Biochemist: The target is a bacterial CoA-binding protein: MNRKEDVDAFLKQNTIALVGASRDKWAFSNVVLRELRERGYRVFPVNPNAEKIGEEKCYPNLDAIPEKVGGALFLTPPKATEGAVREAVGSGVGHFWIQRGAESKAALDFCRENSSKVVSGECIMMFAEPVKSFHAFHRWVWKILGKLPR

The starting minibinder is: SLSEELLRWLQNFLREFREAGDKESVAIVQDLIAVVRKLIRLQNNGEMTEANRQEIKDLAREVYEKHEHVPSGSMYHLLWLAVQAIFTLANQ

Modelled complex:
């Protein structure tokens, strides 16, 4: 179970790396990117296999981002998450969010072994100061998709 | 039914956006409601053939593509959620 203080600490970071950004316009990462920016976050898309997301620059890794990042948000396939988390620890990022569906035992074990402050198994859109009616609708949709968080 | 629940969610959003004078959001939700009403009609009439299922998905995709550049991230999020729900419900 995630600690409220870790959730709150992540959400207070002004600059976030979105690891696992996708060129697929149907990908949930595009929703997250736009929503967080609307709420005032500076969000840097990271994908080693893309130079652009839409018309904006995408970064190959956290070290390529031209400013210090307070939080790393992982929307990667579970198989890729451990490697991405390992790289982010090396970059000095202090706050991690492993999106629901991106977690793996290996990634979580690595975070635990390195004393990383990590939120996992939750959808960030449920916590980033959203309109409460959207929150309830989001939960309802995830339920019918078979992805209801607990 | 779950499709009727989706319709109720969209109707509530429509009311909220109308009260706020948010014409762009109203247009998006109206387009979504039209697709969901057609889905409900087909389901109720026992007419969910593979062709009609695909037509519903195509209509939802058309709504998504028509509105995908909406400047509001919250509206983009709502649009995405509604389209995912329509795809899921059409496949049932």

Every structure and outcome here is computed, not measured.

The first mutant has Leu2Gln, Tyr76His and His77Met. Binder Leu2 touches target Ile144, Tyr76 meets target Lys25, Val31 and Arg34, and His77 hydrogen-bonds to target Glu35 and His138. How is the favourability of binding affected?

Structural biologist: It is predicted to stay about level, so the parent sequence stands. Met77 trades those hydrogen bonds for packing against target Phe28 and Phe134, perhaps an even exchange.

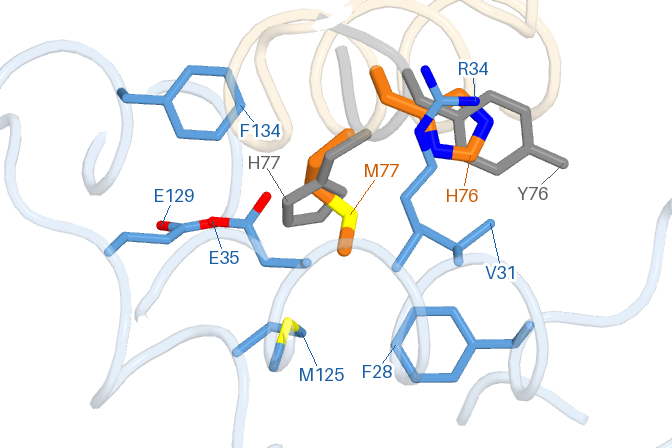
His77Met and Tyr76His near target Phe28, Val31 and Arg34, with old side chains gray, new ones orange and target residues blue. These views use one predicted model apiece and draw its polar contacts as dashes; the text goes by what most predictions agree on, which may be fewer bonds.

Biochemist: Do Glu16Asn, Phe17His and His77Phe do anything to binding? In helix 1, Glu16 grazes target Ser133, while Phe17 has no lasting contact.

Structural biologist: Yes, they strengthen predicted binding and enter the parent sequence. Only Phe77 makes steady contact, against target Val31, Met125 and His138. That patch may suit a nonpolar ring, though no substitution is isolated.

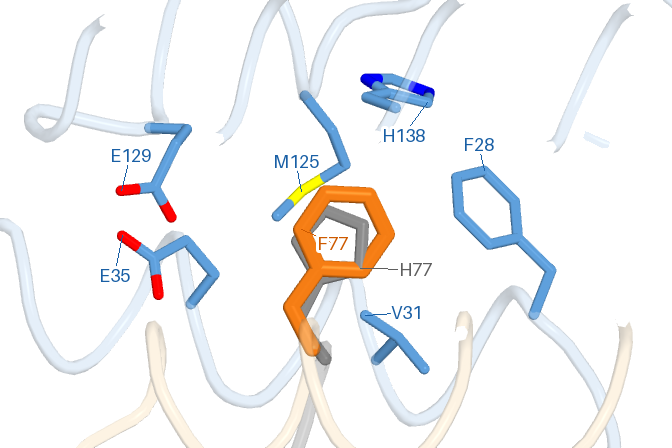
His77Phe among target Val31, Met125 and His138.

Biochemist: Would Pro71Lys with Gly73Tyr bind weaker or stronger? Loop residue Pro71 brushes target Arg34 and Glu38, and Gly73's backbone bonds to that glutamate.

Structural biologist: Far weaker, the predictions suggest, with no reliable binding pose. The turn into helix 4 may need proline's or glycine's special geometry.

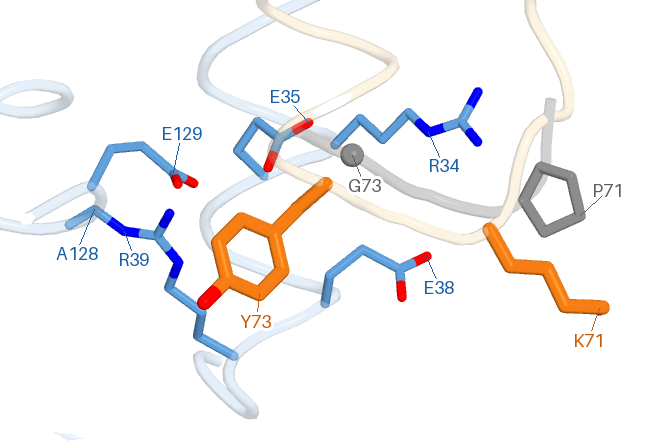
Gly73Tyr and Pro71Lys near target Arg34 and Glu38.

Biochemist: His17 has no steady partner. How does reverting it, His17Phe, affect favourability?

Structural biologist: It rises in the prediction, and the reversion is kept. Phe17 rests against target Phe134, probably burying more nonpolar surface.

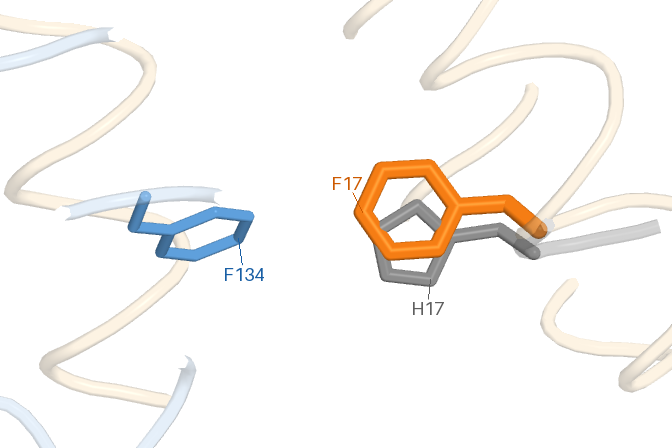
His17Phe beside target Phe134.

Biochemist: Do Phe13Lys, Tyr64Phe and Ser74Ala matter? Phe13 contacts target Phe134 and Phe137, Tyr64 target Lys25 and Trp26, and Ser74 bonds to target Glu35 and Glu129.

Structural biologist: Yes, modelled binding weakens greatly, leaving no trustworthy pose. Burying lysine among aromatic rings is a plausible cost, as is losing two hydroxyls.

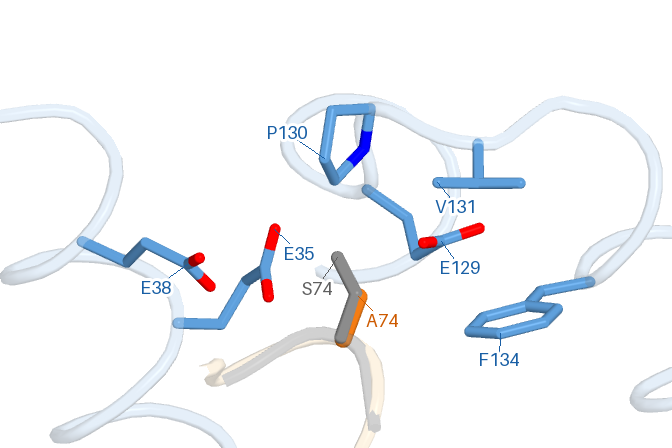
Ser74Ala near target Glu35, Glu129 and Phe134.

Biochemist: Ala51, in helix 3, lies off the interface. Is Ala51Glu weaker or stronger?

Structural biologist: Probably neither; computed binding is roughly equal. Glutamate finds no partner either, and is not kept.

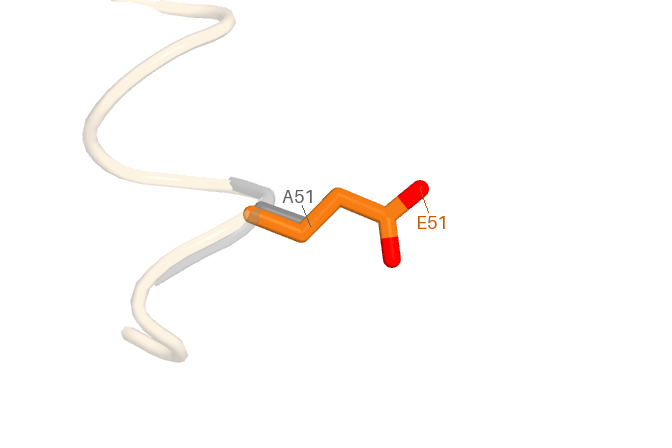
Ala51Glu, with no target residue close enough to draw.

Biochemist: How do Trp9Phe, Phe17Tyr and Thr88His affect favourability? Trp9 touches target Ala136, Phe137 and Trp140, Phe17 target Phe134, and Thr88 target Leu145.

Structural biologist: It is predicted to fall. Phe9 keeps the same partners and His88 bonds to target Ile144's backbone, but Tyr17 loses its contact and binder Ala85 leaves target Val141, possibly outweighing that gain.

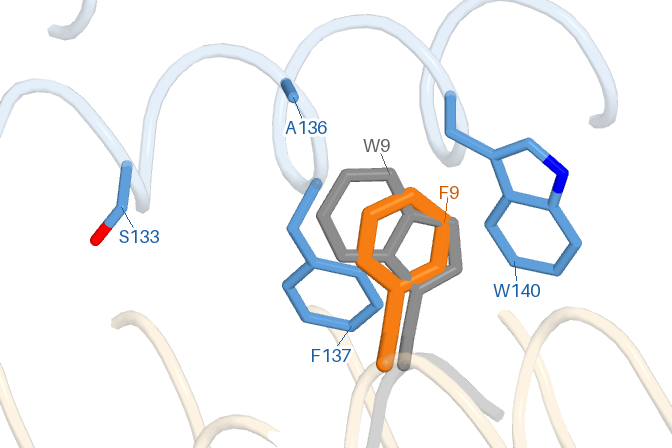
Trp9Phe against target Ala136, Phe137 and Trp140.

Biochemist: Do Trp9Phe and Thr88His change binding alongside Tyr64Phe instead? Tyr64 hydrogen-bonds to target Lys25's backbone.

Structural biologist: Yes, they weaken it in the model. Phe64 keeps target Trp26 but loses that bond. The substitutions shared with the previous mutant could also be responsible.

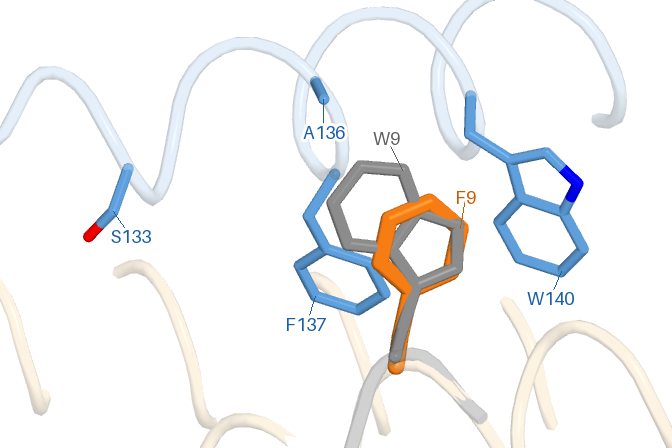
Trp9Phe near target Ser133, Phe137 and Trp140.

Biochemist: Would Leu2Asn with Tyr76Leu bind weaker or stronger? Leu2 touches target Ile144, and Tyr76 target Val31 and Arg34.

Structural biologist: Weaker is the expectation. Asn2 only skims the target and Leu76 retains just target Arg34, so reduced packing may explain it.

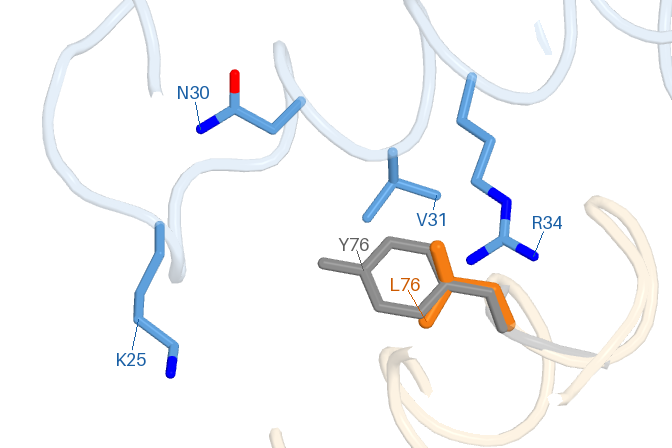
Tyr76Leu beside target Val31 and Arg34.

Biochemist: How does favourability respond to replacing that same ring alone, with Tyr76Gln?

Structural biologist: It drops sharply in the prediction, and no dependable pose emerges. Polar glutamine probably covers target Val31 poorly.

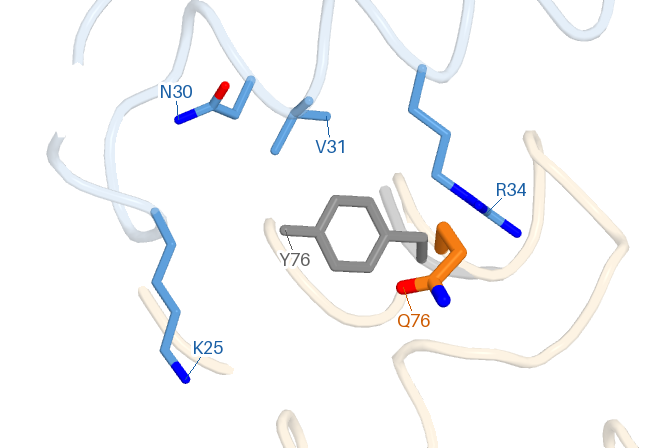
Tyr76Gln beside target Val31 and Arg34.

Biochemist: Loop residue Glu68 makes a backbone hydrogen bond with target Arg34. Does Glu68Arg do anything?

Structural biologist: Yes, it weakens predicted binding. The bond survives, but target Lys25 and Arg34 may repel the new positive charge.

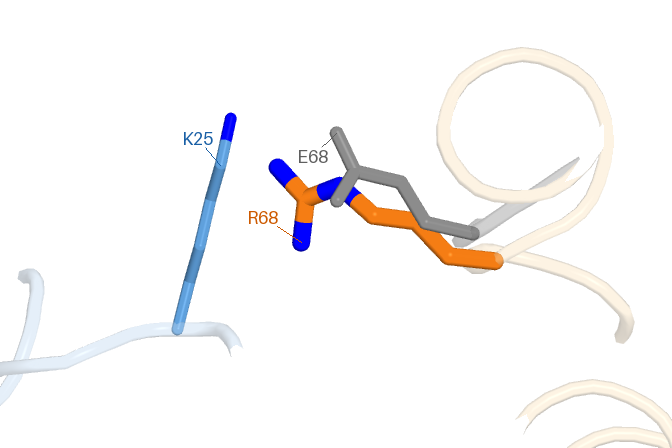
Glu68Arg near target Lys25.

Biochemist: Is a mutant with Glu5Trp, Arg61Gln and Ser72Asp weaker or stronger? Glu5 bonds to target Trp140, Arg61 lies against target Trp26, and Ser72 grazes target Arg34 and Glu38.

Structural biologist: Much weaker, by prediction. Without a credible pose, contacts cannot tell us why.

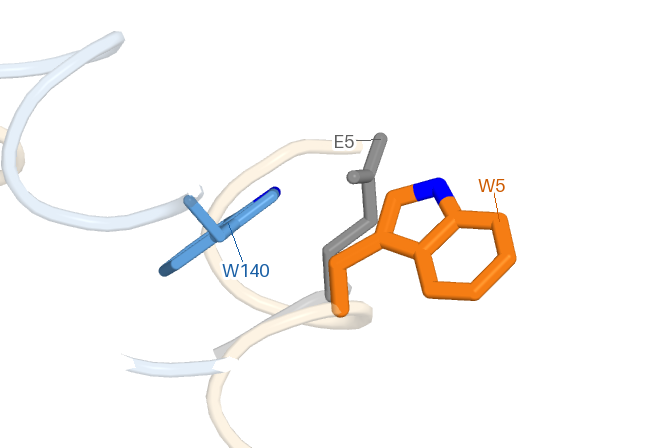
Glu5Trp beside target Trp140.

Biochemist: What happens to favourability with Leu6Ile, Glu68Asp, Leu78Ala and Thr88Leu? In order, the old residues touch target Phe137 and Trp140, then Arg34, Phe134 and Leu145.

Structural biologist: Computed favourability falls steeply. Leu88 adds target Ile144 and Leu148, but Ile6 loses target Phe137, and binder Ala85 and Leu89 lose contacts too. Small Ala78 probably covers target Phe134 less well.

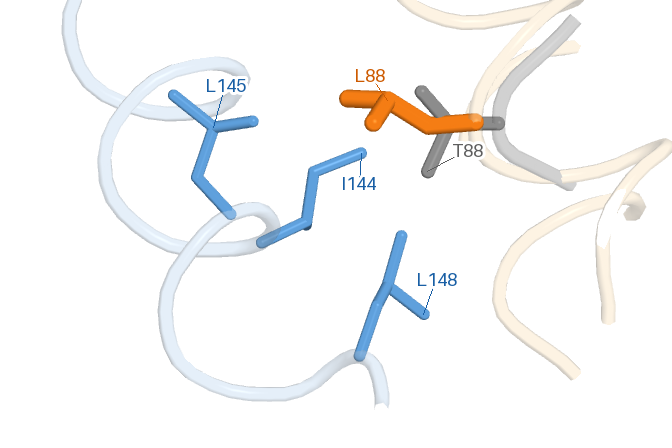
Thr88Leu among target Ile144, Leu145 and Leu148.

Biochemist: Do Tyr76Asp, Phe77Tyr, Leu78Phe and Leu81Gln alter binding? These helix 4 positions cover target residues including Val31, Met125, Phe134 and Val141.

Structural biologist: Yes, they greatly weaken it in the model, although Asp76 forms a salt bridge with target Arg34, Tyr77 bonds to target Trp142, and Gln81 to target His138. Those bonds may not repay the cost of stripping water from polar groups.

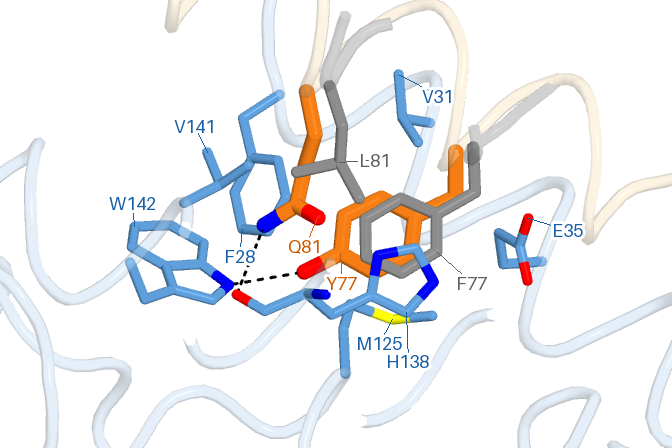
Phe77Tyr and Leu81Gln near target His138, Val141 and Trp142.

Biochemist: Would combining Leu2Asn, Trp9Phe, Asn16Glu and Tyr76Leu weaken or strengthen binding? Asn16 has no steady partner; the others touch target residues including Ile144, Trp140 and Val31.

Structural biologist: Strengthen it, the predictions say, so all four join the parent sequence. Glu16 lies against target Val131 and hydrogen-bonds to target Ser133 and Lys132's backbone. Binder Phe13 and Phe17 also reach that valine, Asn2 meets target Trp140, and Leu76 target Val31. The other three substitutions appear in losing mutants, which points to Glu16, but it hardly engages in the starting design, so context probably matters.

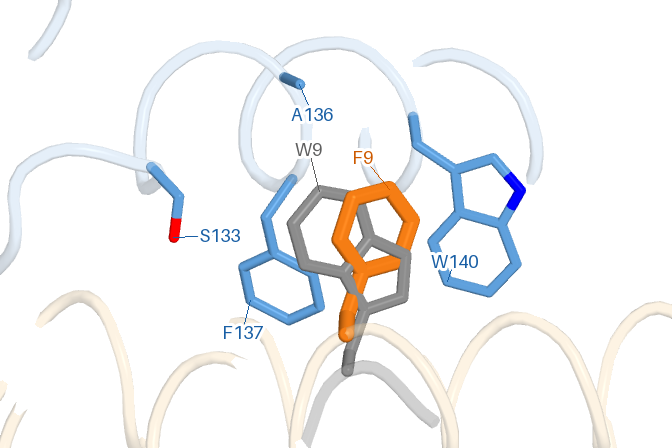
Trp9Phe facing target Ala136, Phe137 and Trp140.

Biochemist: How do His69Glu, Leu76Asp, Leu78Tyr and Trp80Tyr affect favourability? His69 brushes target Arg34, the leucines cover target Val31, Pro130 and Phe134, and Trp80 bonds to target Trp26's backbone while touching target Phe28.

Structural biologist: It is predicted to plunge, with no convincing pose. Added polarity on this nonpolar face is a likely cause.

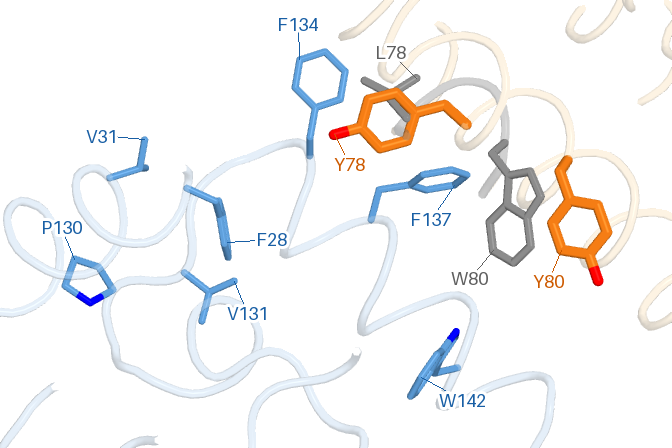
Leu78Tyr and Trp80Tyr near target Phe28, Pro130 and Phe134.

Biochemist: Do Glu16Val, Phe17Gln and Ser72Leu have any effect? Glu16 bonds to target Lys132 and Ser133, Phe17 touches target Pro130 and Val131, and Ser72 skims target Arg34 and Glu38.

Structural biologist: Yes, expected binding is far weaker. Leu72 settles against both its target neighbours, but Val16 and Gln17 disengage, suggesting that the hold on the target's loop matters more.

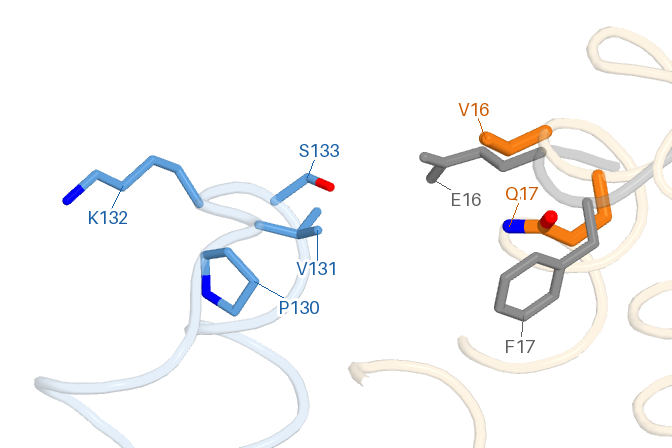
Glu16Val and Phe17Gln beside target Pro130, Val131, Lys132 and Ser133.

Biochemist: Would Lys23Glu with Tyr64Leu bind weaker or stronger? Lys23, in helix 2, has no stable contact, and Tyr64 now touches only target Trp26.

Structural biologist: Stronger, according to the predictions, and both are kept. Glu23 stays unengaged and Leu64 retains target Trp26, which binder Glu68 now also touches. Binder Gln84 gains target Pro149. Better fit or overall charge could contribute; this mutant cannot separate them.

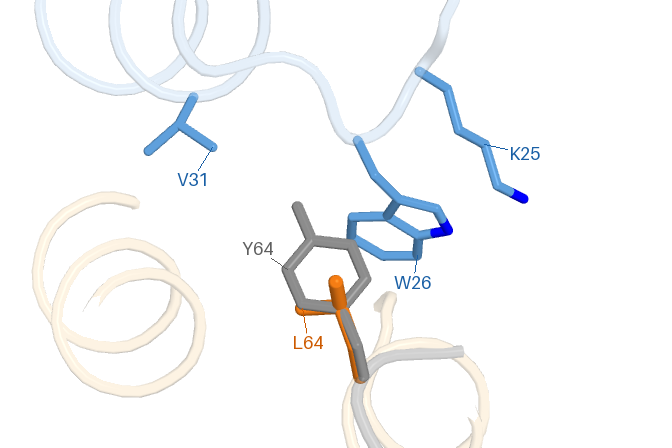
Tyr64Leu near target Lys25, Trp26 and Val31.

Biochemist: Which design is best overall?

Structural biologist: That one, predicted to bind far better than the start, with a confidently modelled interface. It carries Leu2Asn, Trp9Phe, Lys23Glu, Tyr64Leu, Tyr76Leu and His77Phe: SNSEELLRFLQNFLREFREAGDEESVAIVQDLIAVVRKLIRLQNNGEMTEANRQEIKDLAREVLEKHEHVPSGSMLFLLWLAVQAIFTLANQ

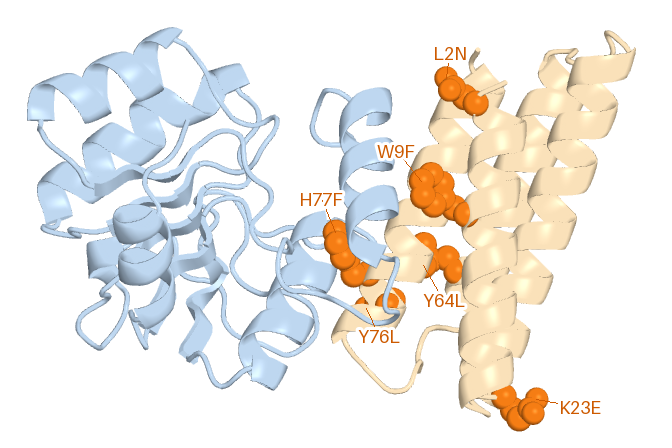
The final complex, with the target pale blue, the binder pale orange and side chains that differ from the start as orange spheres.

Biochemist: What does this target want from a binder?

Structural biologist: The predictions favour a nonpolar core on helix 4: Leu76, Phe77, Leu78, Trp80 and Leu81, covering target Phe28, Val31, Met125, Phe134 and Val141. On helix 1, Leu6 and aromatic rings at 9, 13 and 17 cover target Trp140, Phe137 and Val131, while binder Leu64 meets target Trp26. Polar partners suit the edges, with Glu16 at target Ser133 and Glu68 at target Lys25.

They argue against glutamine at binder position 76 and arginine at 68. Less certainly, since those substitutions come in groups, they disfavour making the core more polar, shrinking Leu78 or crowding the turn around Gly73.